# Substitutions in an antibody Fv modelled against a DUF982 protein

Target, a DUF982 domain-containing protein from Alphaproteobacteria: MQKNHFEVPVTVKTGNEGDSKVLSSPREASDYLLNGWQGKRSAKHRAALQACHDAVSSGKPAMTARRAFVAAAREADLLVSDKVPG

Starting Fv: VH: QVQLVQSGAEVKKPGASVKVSCKASGYTFTDYAMHWVRQAPGQGLEWVGWIYINLGKTFYAQKFRGRVTMTRDTSISTAYMELSRLRSDDTAVYYCARGLLPGKVYDTALDPWGRGTLVTVSS VL: QAVLTQPPSVSGAPGQRVTISCTGSSSNIGGGNGVHWYQQLPGTAPKLLIYENNKRASGVPDRFSGSKSGTSASLAITGLQAEDEADYYCQSIDDDTADGVFGGGTQLTVL

Backbone model:
Amino acid sequence: MQKNHFEVPVTVKTGNEGDSKVLSSPREASDYLLNGWQGKRSAKHRAALQACHDAVSSGKPAMTARRAFVAAAREADLLVSDKVPG
Amino acid sequence: QVQLVQSGAEVKKPGASVKVSCKASGYTFTDYAMHWVRQAPGQGLEWVGWIYINLGKTFYAQKFRGRVTMTRDTSISTAYMELSRLRSDDTAVYYCARGLLPGKVYDTALDPWGRGTLVTVSS
Amino acid sequence: QAVLTQPPSVSGAPGQRVTISCTGSSSNIGGGNGVHWYQQLPGTAPKLLIYENNKRASGVPDRFSGSKSGTSASLAITGLQAEDEADYYCQSIDDDTADGVFGGGTQLTVL
Repeated sequence: MQKNHFEVPVTVKTGNEGDSKVLSSPREASDYLLNGWQGKRSAKHRAALQACHDAVSSGKPAMTARRAFVAAAREADLLVSDKVPG
Repeated sequence: QVQLVQSGAEVKKPGASVKVSCKASGYTFTDYAMHWVRQAPGQGLEWVGWIYINLGKTFYAQKFRGRVTMTRDTSISTAYMELSRLRSDDTAVYYCARGLLPGKVYDTALDPWGRGTLVTVSS
Repeated sequence: QAVLTQPPSVSGAPGQRVTISCTGSSSNIGGGNGVHWYQQLPGTAPKLLIYENNKRASGVPDRFSGSKSGTSASLAITGLQAEDEADYYCQSIDDDTADGVFGGGTQLTVL
């Protein structure tokens, strides 16, 4: 089982309205949390970043990171889809 | 035993850049974040940003975004902070400070601190 | 213009108790973010005293204590000693910016 891969990708908003990006791993989610985040960097944002880091650095489950990331993205109104695109 | 040794004082003119180094010893360098904090003469502490050493991921205070770059060289256990387009109000002591807890990216205290690097920006 | 507000100075006689306040807002201390305290002796780097509101760093005497309530935090020093004369800073994270934020600092004078 690939520890650093989401079984189901997460689609999030980017830039201007209508633009989106598909995230397939804790590493990609971490980059989005740091560089692409348009919302407040709340406790959920920080928890998501920590969970993504744990998945990349310590081999913790990618599902835990995904769950934390989706919660943060939903709170910030940045979540487009947590299901397979298209 | 845990030590952060910073590079020596710098004198710069406005518009230049400065790169301060922070060499770590006595712990697993890659397990921690490194923060940078500055203190202008007679003033308080001001957070500049952090780098999580393992992944090389960075986060900068909004005030410094676009002018600051934090990097590291894990082969020599050294973190760097570079500040560009210097102004006279960038004159300060620049500290590196380690995140207290291993594995934490955010939300941690800072321990230990380097002794600081004085950067003076004057014409 | 520090995000966290501290009194500029406090003073006390040896053996007395002093407190230093750190007032924030709902976006930092009030958002459940930890508060950390540092001592800076003249001419030296800051040293961690208290982390996560009320935990003492290694080697810090138990006469230093911290607390947090609502949007504010407090550092208490009992049995005040001459070597406690220093500047003290609180620190937290601001949820709106994700920046680390410090208080403006408090100069403690021991009489």

Heavy- and light-chain residues carry the prefixes H: and L: and are numbered sequentially along each chain; target residues have no prefix.

The site comprised a helical surface and the adjoining K40–S42 loop. In the starting model, CDR-H2 lay against L34, L49, H53 and V56 and reached D31 and R41, while CDR-H3 covered R46, L49 and H53 and hydrogen-bonded to Q50. The light chain, mainly through CDR-L3, faced the basic residues K40, R41 and R46.

All structures and outcomes came from computation, and none was measured experimentally. Each step was built on and compared with the parent, the best design up to that point.

## 1. H:Y52N + H:L55K

H:Y52N + H:L55K, in CDR-H2, was predicted to impair binding. In the parent, H:L55 rested against H53 and V56, and H:Y52 grazed H53 and S57. The variant could not be placed reliably, so its contacts were unknown. A charge may be unwelcome beside the nonpolar V56, but neither substitution was tested alone. The parent was retained.

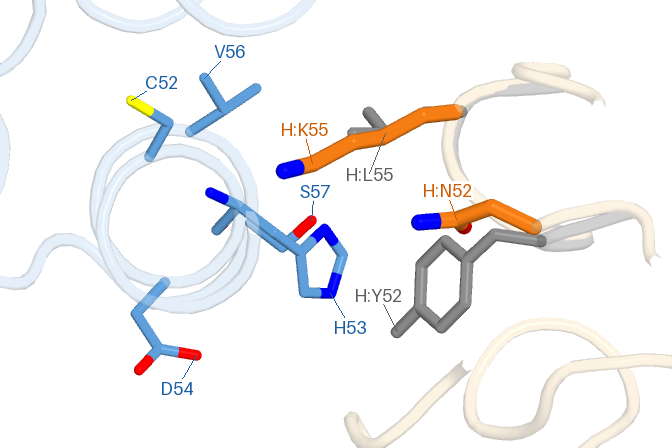
H:Y52N + H:L55K overlaid on the parent's pose near H53, V56 and S57, with old side chains in gray, new ones in orange and target residues in blue. In every panel, a dashed line is a polar contact in that particular model; the text goes by what most predictions agree on, which may be fewer bonds.

## 2. H:K57Y

H:K57Y, in CDR-H2, gave a far better predicted binder. The lysine had formed a salt bridge with D31 and touched L34. Tyrosine hydrogen-bonded to S30 and lay against both L34 and L49, while H:W50 lost its contact with L49. A ring that covers the leucines and offers a hydroxyl to serine probably suited this patch better than a flexible, charged chain. The variant became the parent.

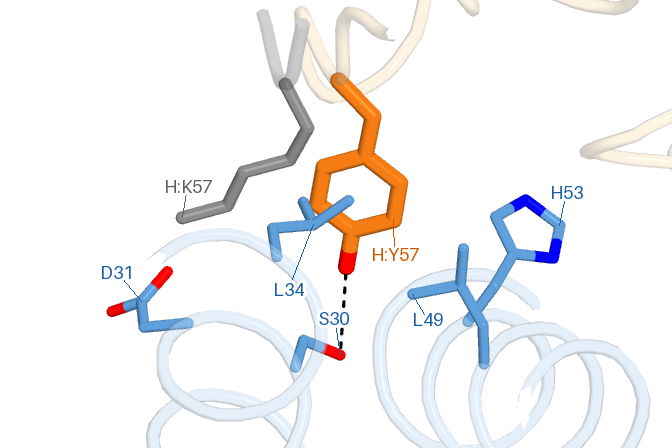
H:K57Y with target residues S30, D31, L34, L49 and H53.

## 3. L:A98G + L:G100L

With L:A98G + L:G100L in CDR-L3, the Fv was predicted to bind better. L:A98 had leaned on R41, which glycine only brushed, and L:100 made no persistent target contact as either residue. These contacts did not explain the gain, which may have come from altered loop conformation. Both substitutions were carried forward.

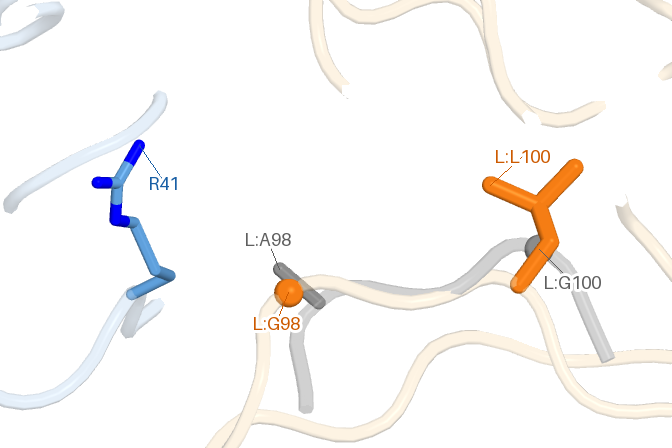
L:A98G + L:G100L with target residue R41.

## 4. L:D95L

L:D95L, in CDR-L3, was predicted to bind far worse and was dropped. Leucine preserved the main-chain hydrogen bond with R41 but lost the aspartate's salt bridge to R46 and its contact with S42. The penalty therefore probably arose from replacing a carboxylate with a hydrocarbon in a basic region.

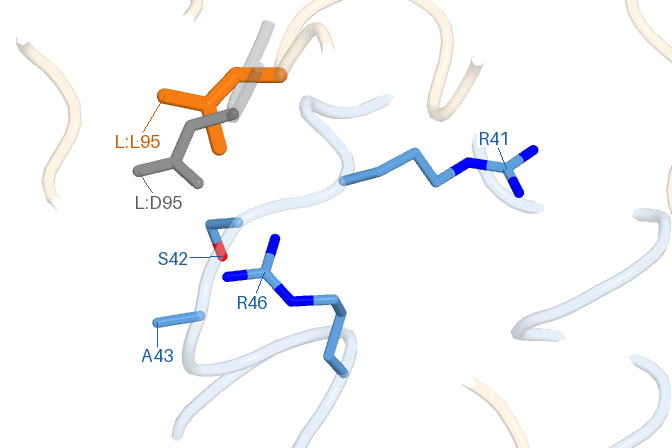
L:D95L with target residues R41, S42, A43 and R46.

## 5. H:V105Y

H:V105Y, in CDR-H3, produced a poorer predicted binder. Valine had fitted against L49 and H53, with its backbone hydrogen-bonded to Q50. Tyrosine kept only the H53 contact, suggesting that the larger ring could not sit as closely on the helix. L:D95 gained a main-chain hydrogen bond with S42, but the parent stayed ahead.

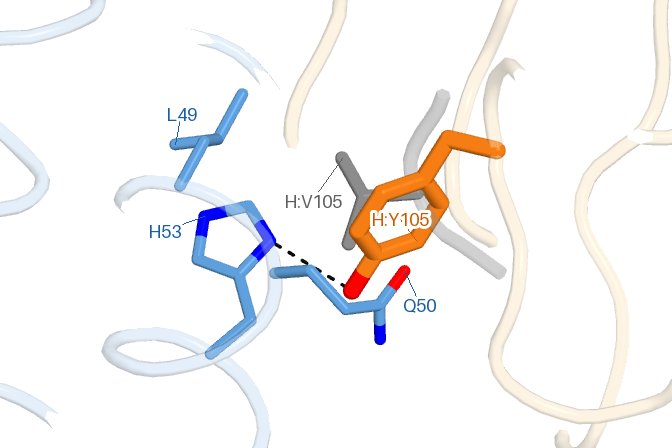
H:V105Y with target residues L49, Q50 and H53.

## 6. H:F59K + H:G103F

H:F59K + H:G103F left predicted binding about the same and was not adopted. In CDR-H2, lysine gave up the contact that H:F59 had made with R41. In CDR-H3, the hydrogen bond from the H:103 backbone to Q50 survived the added ring. Both substitutions may have been tolerated, or their effects may have cancelled.

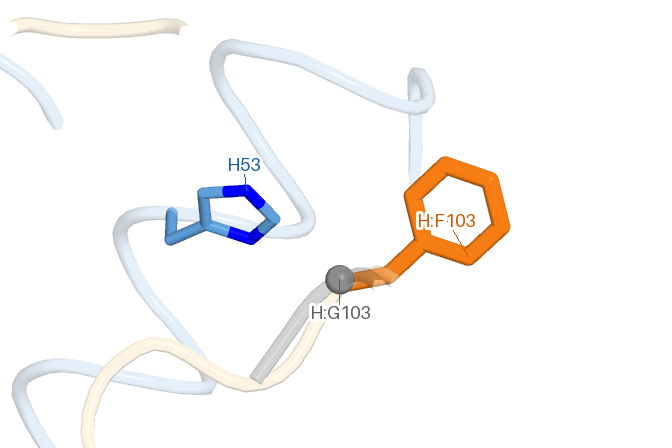
H:G103F with target residue H53.

## 7. L:T97W

L:T97W, in CDR-L3, made little difference to predicted binding. Threonine and tryptophan alike only skimmed R41, so the extra bulk apparently found no useful surface to cover. The parent was kept.

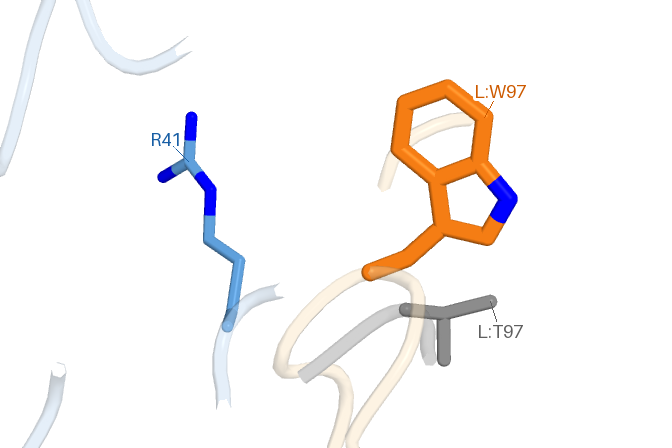
L:T97W with target residue R41.

## 8. H:Y106W

H:Y106W, in CDR-H3, was predicted to improve binding. In the parent, tyrosine contacted only R46, whereas tryptophan spread across R41, H45, R46 and L49. The broader indole probably filled the junction of loop and helix more completely, and its flat face is well suited to arginine and histidine side chains. This variant became the parent.

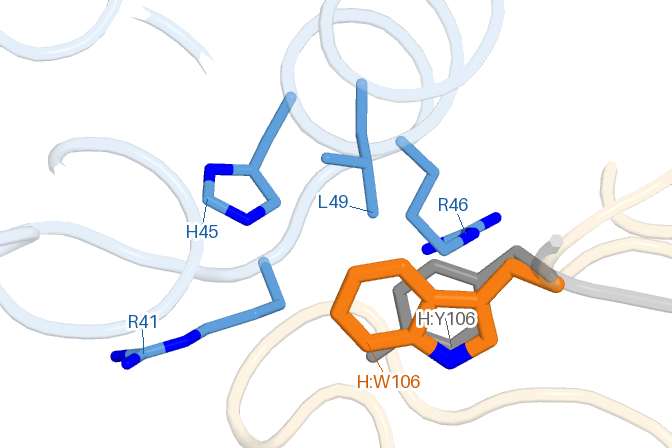
H:Y106W with target residues R41, H45, R46 and L49.

## 9. H:V105S + L:D96E

H:V105S + L:D96E was a far poorer predicted binder and was discarded. In CDR-H3, serine lost the backbone hydrogen bond to Q50 and scarcely reached H53, against which valine had rested. The neighbouring H:W106 lost contact with R41 and H45, and H:R65 came close to the similarly charged R41. In CDR-L3, glutamate maintained the salt bridge to K40. The small, polar serine was thus the likelier cause, although it was not tested separately.

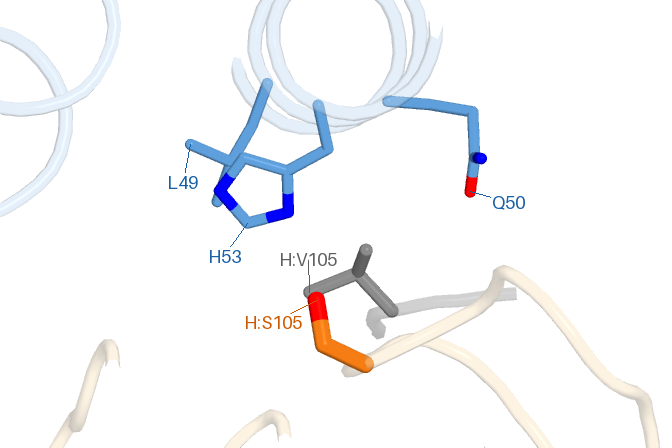
H:V105S with target residues L49, Q50 and H53.

## 10. L:G98Y

L:G98Y, in CDR-L3, was predicted to impair binding severely. Glycine had made only glancing contact with R41, and the variant yielded no dependable model of the complex. Tyrosine may have crowded the target loop or disfavoured a backbone shape open to glycine. The parent was unchanged.

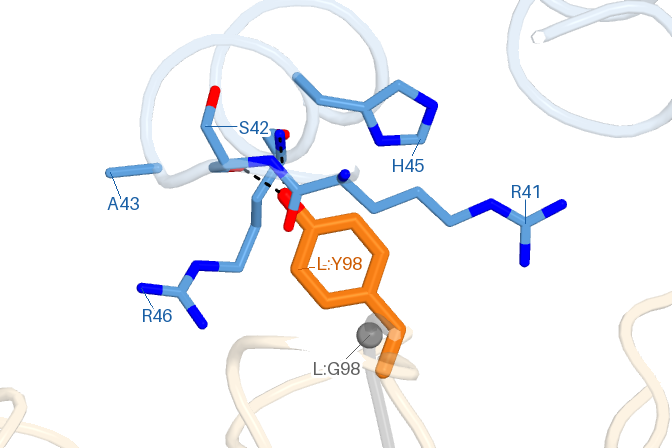
L:G98Y with target residues R41, S42, A43, H45 and R46.

## 11. H:Y57V + H:D107Q

The H:Y57V + H:D107Q variant was predicted to bind far worse and was set aside. In CDR-H2, valine touched L34 and H53 but lacked the tyrosine's hydrogen bond to S30. In CDR-H3, H:D107 had formed a salt bridge with R46, whereas glutamine made no lasting target contact. H:W106 also lost R41, although H:L55 gained contact with S57 and H:V105 packed against Q50. Either polar loss, or both, could have driven the decline.

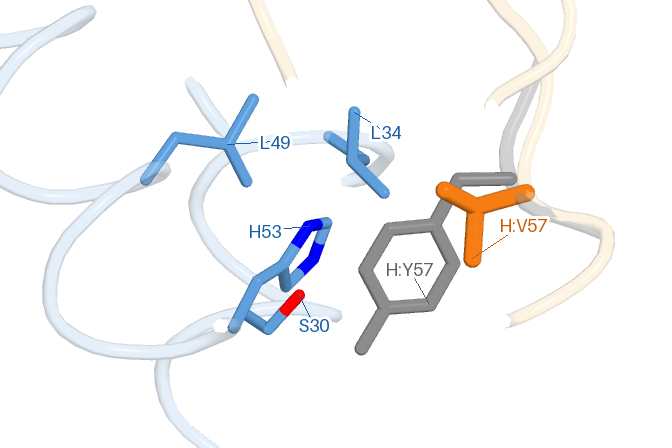
H:Y57V with target residues S30, L34, L49 and H53.

## 12. H:N54D

H:N54D, in CDR-H2, was predicted to bind about as well as the parent, which was retained. Asparagine had only grazed S57, and aspartate formed a hydrogen bond with it. The cost of partly desolvating a carboxylate may have offset that bond.

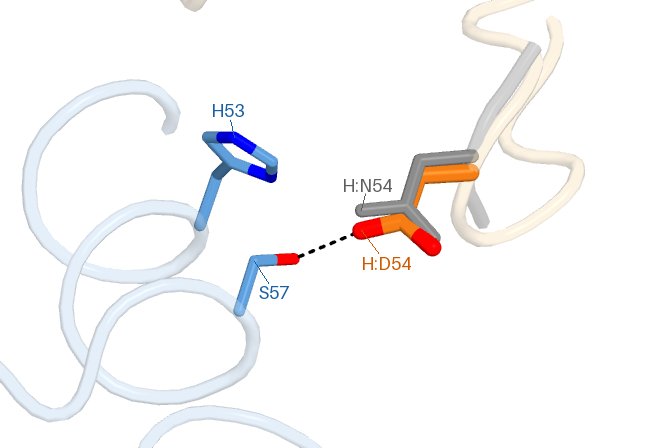
H:N54D with target residues H53 and S57.

## 13. H:N54D + H:L101T

H:N54D + H:L101T gave a better predicted binder. In place of the asparagine's marginal contact with S57, aspartate hydrogen-bonded to both H53 and S57 and lay against H53. H:L55 added contact with S57, and H:V105 packed against Q50. In CDR-H3, H:101 had no consistent target contact before or after. Because H:N54D alone had been neutral, threonine probably contributed indirectly, either by itself or together with the aspartate. Both substitutions were carried forward.

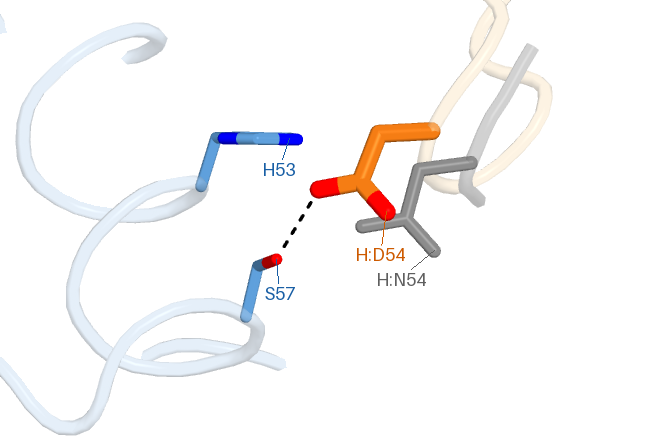
H:N54D, from the paired substitution, with target residues H53 and S57.

## 14. L:N33T

L:N33T, in CDR-L1, left predicted binding essentially unchanged and was not adopted. Asparagine had hydrogen-bonded to R46, which the shorter threonine hardly reached. That bond appeared dispensable, perhaps because L:D95 and H:W106 also engaged the arginine.

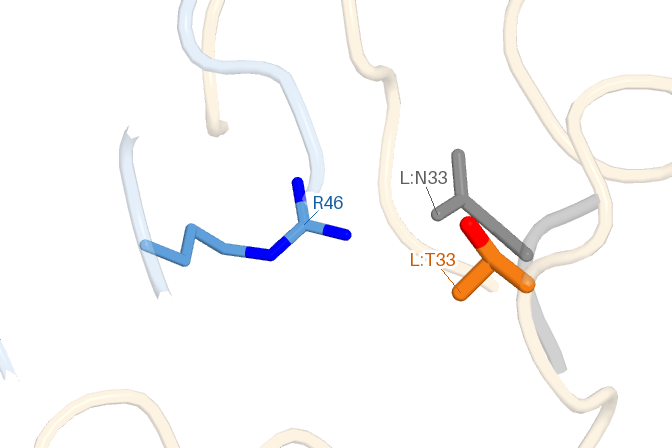
L:N33T with target residue R46.

## 15. L:D95T + L:G98Y

L:D95T + L:G98Y, in CDR-L3, produced a far poorer predicted binder, and the parent was kept. L:D95 had engaged R41, S42 and R46, while L:G98 lay at the edge of R41. No trustworthy placement was obtained for the variant. Threonine removed the charge that paired with R46, but L:G98Y had carried a large penalty alone, so the share due to L:D95T was unresolved.

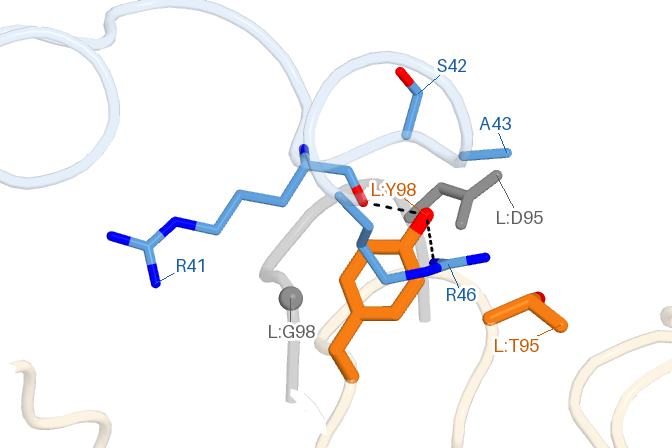
L:D95T + L:G98Y with target residues R41, S42, A43 and R46.

## 16. H:Y52F

H:Y52F, in CDR-H2, was about neutral for predicted binding and was not carried forward. Both rings rested against H53, suggesting that the tyrosine hydroxyl contributed little.

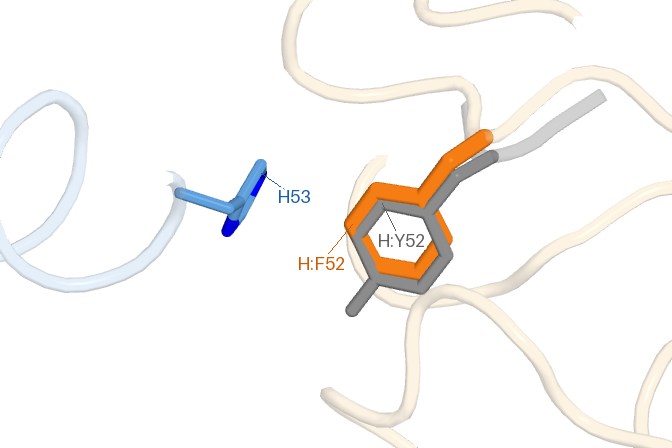
H:Y52F with target residue H53.

## Best design and target preferences

The best design came from step 13 and was predicted to bind far better than the starting Fv. It carried H:N54D + H:K57Y + H:L101T + H:Y106W + L:A98G + L:G100L, and its interface was modelled with confidence.

Final Fv: VH: QVQLVQSGAEVKKPGASVKVSCKASGYTFTDYAMHWVRQAPGQGLEWVGWIYIDLGYTFYAQKFRGRVTMTRDTSISTAYMELSRLRSDDTAVYYCARGLTPGKVWDTALDPWGRGTLVTVSS VL: QAVLTQPPSVSGAPGQRVTISCTGSSSNIGGGNGVHWYQQLPGTAPKLLIYENNKRASGVPDRFSGSKSGTSASLAITGLQAEDEADYYCQSIDDDTGDLVFGGGTQLTVL

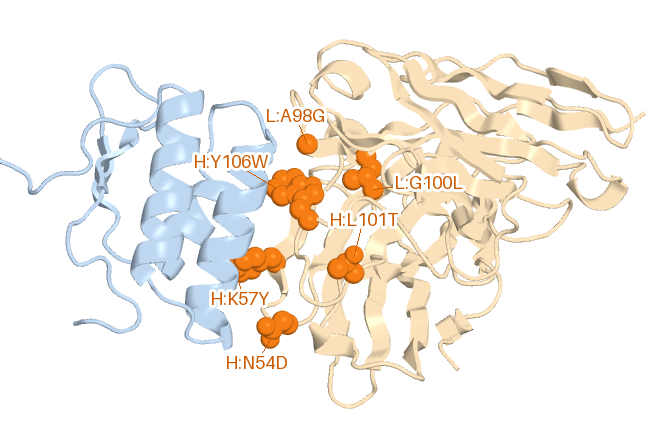
The final complex, with the target in pale blue, the binder in pale orange and side chains that differ from the start as orange spheres.

On the helical surface, the predictions favored well-placed aromatic residues: tyrosine at H:57 to cover L34 and L49 and hydrogen-bond to S30, and tryptophan at H:106 to span R41, H45, R46 and L49. They favored compact, nonpolar valine at H:105, with its backbone bonded to Q50. Around H53, the preferred arrangement was an aromatic ring at H:52, leucine at H:55 and aspartate at H:54, the last giving a gain only when accompanied by H:T101.

At the basic patch, the predictions favored acidic partners, most clearly L:D95 for R46, while either aspartate or glutamate at L:96 paired with K40. Glycine at L:98, introduced with L:L100, was also preferred.

The clearest changes to avoid were a hydrophobic replacement for L:D95 and a bulky ring at L:98 or H:105. Serine at H:105, valine at H:57, glutamine at H:107, asparagine at H:52 and lysine at H:55 also appeared in poorer predicted binders, although only within paired substitutions.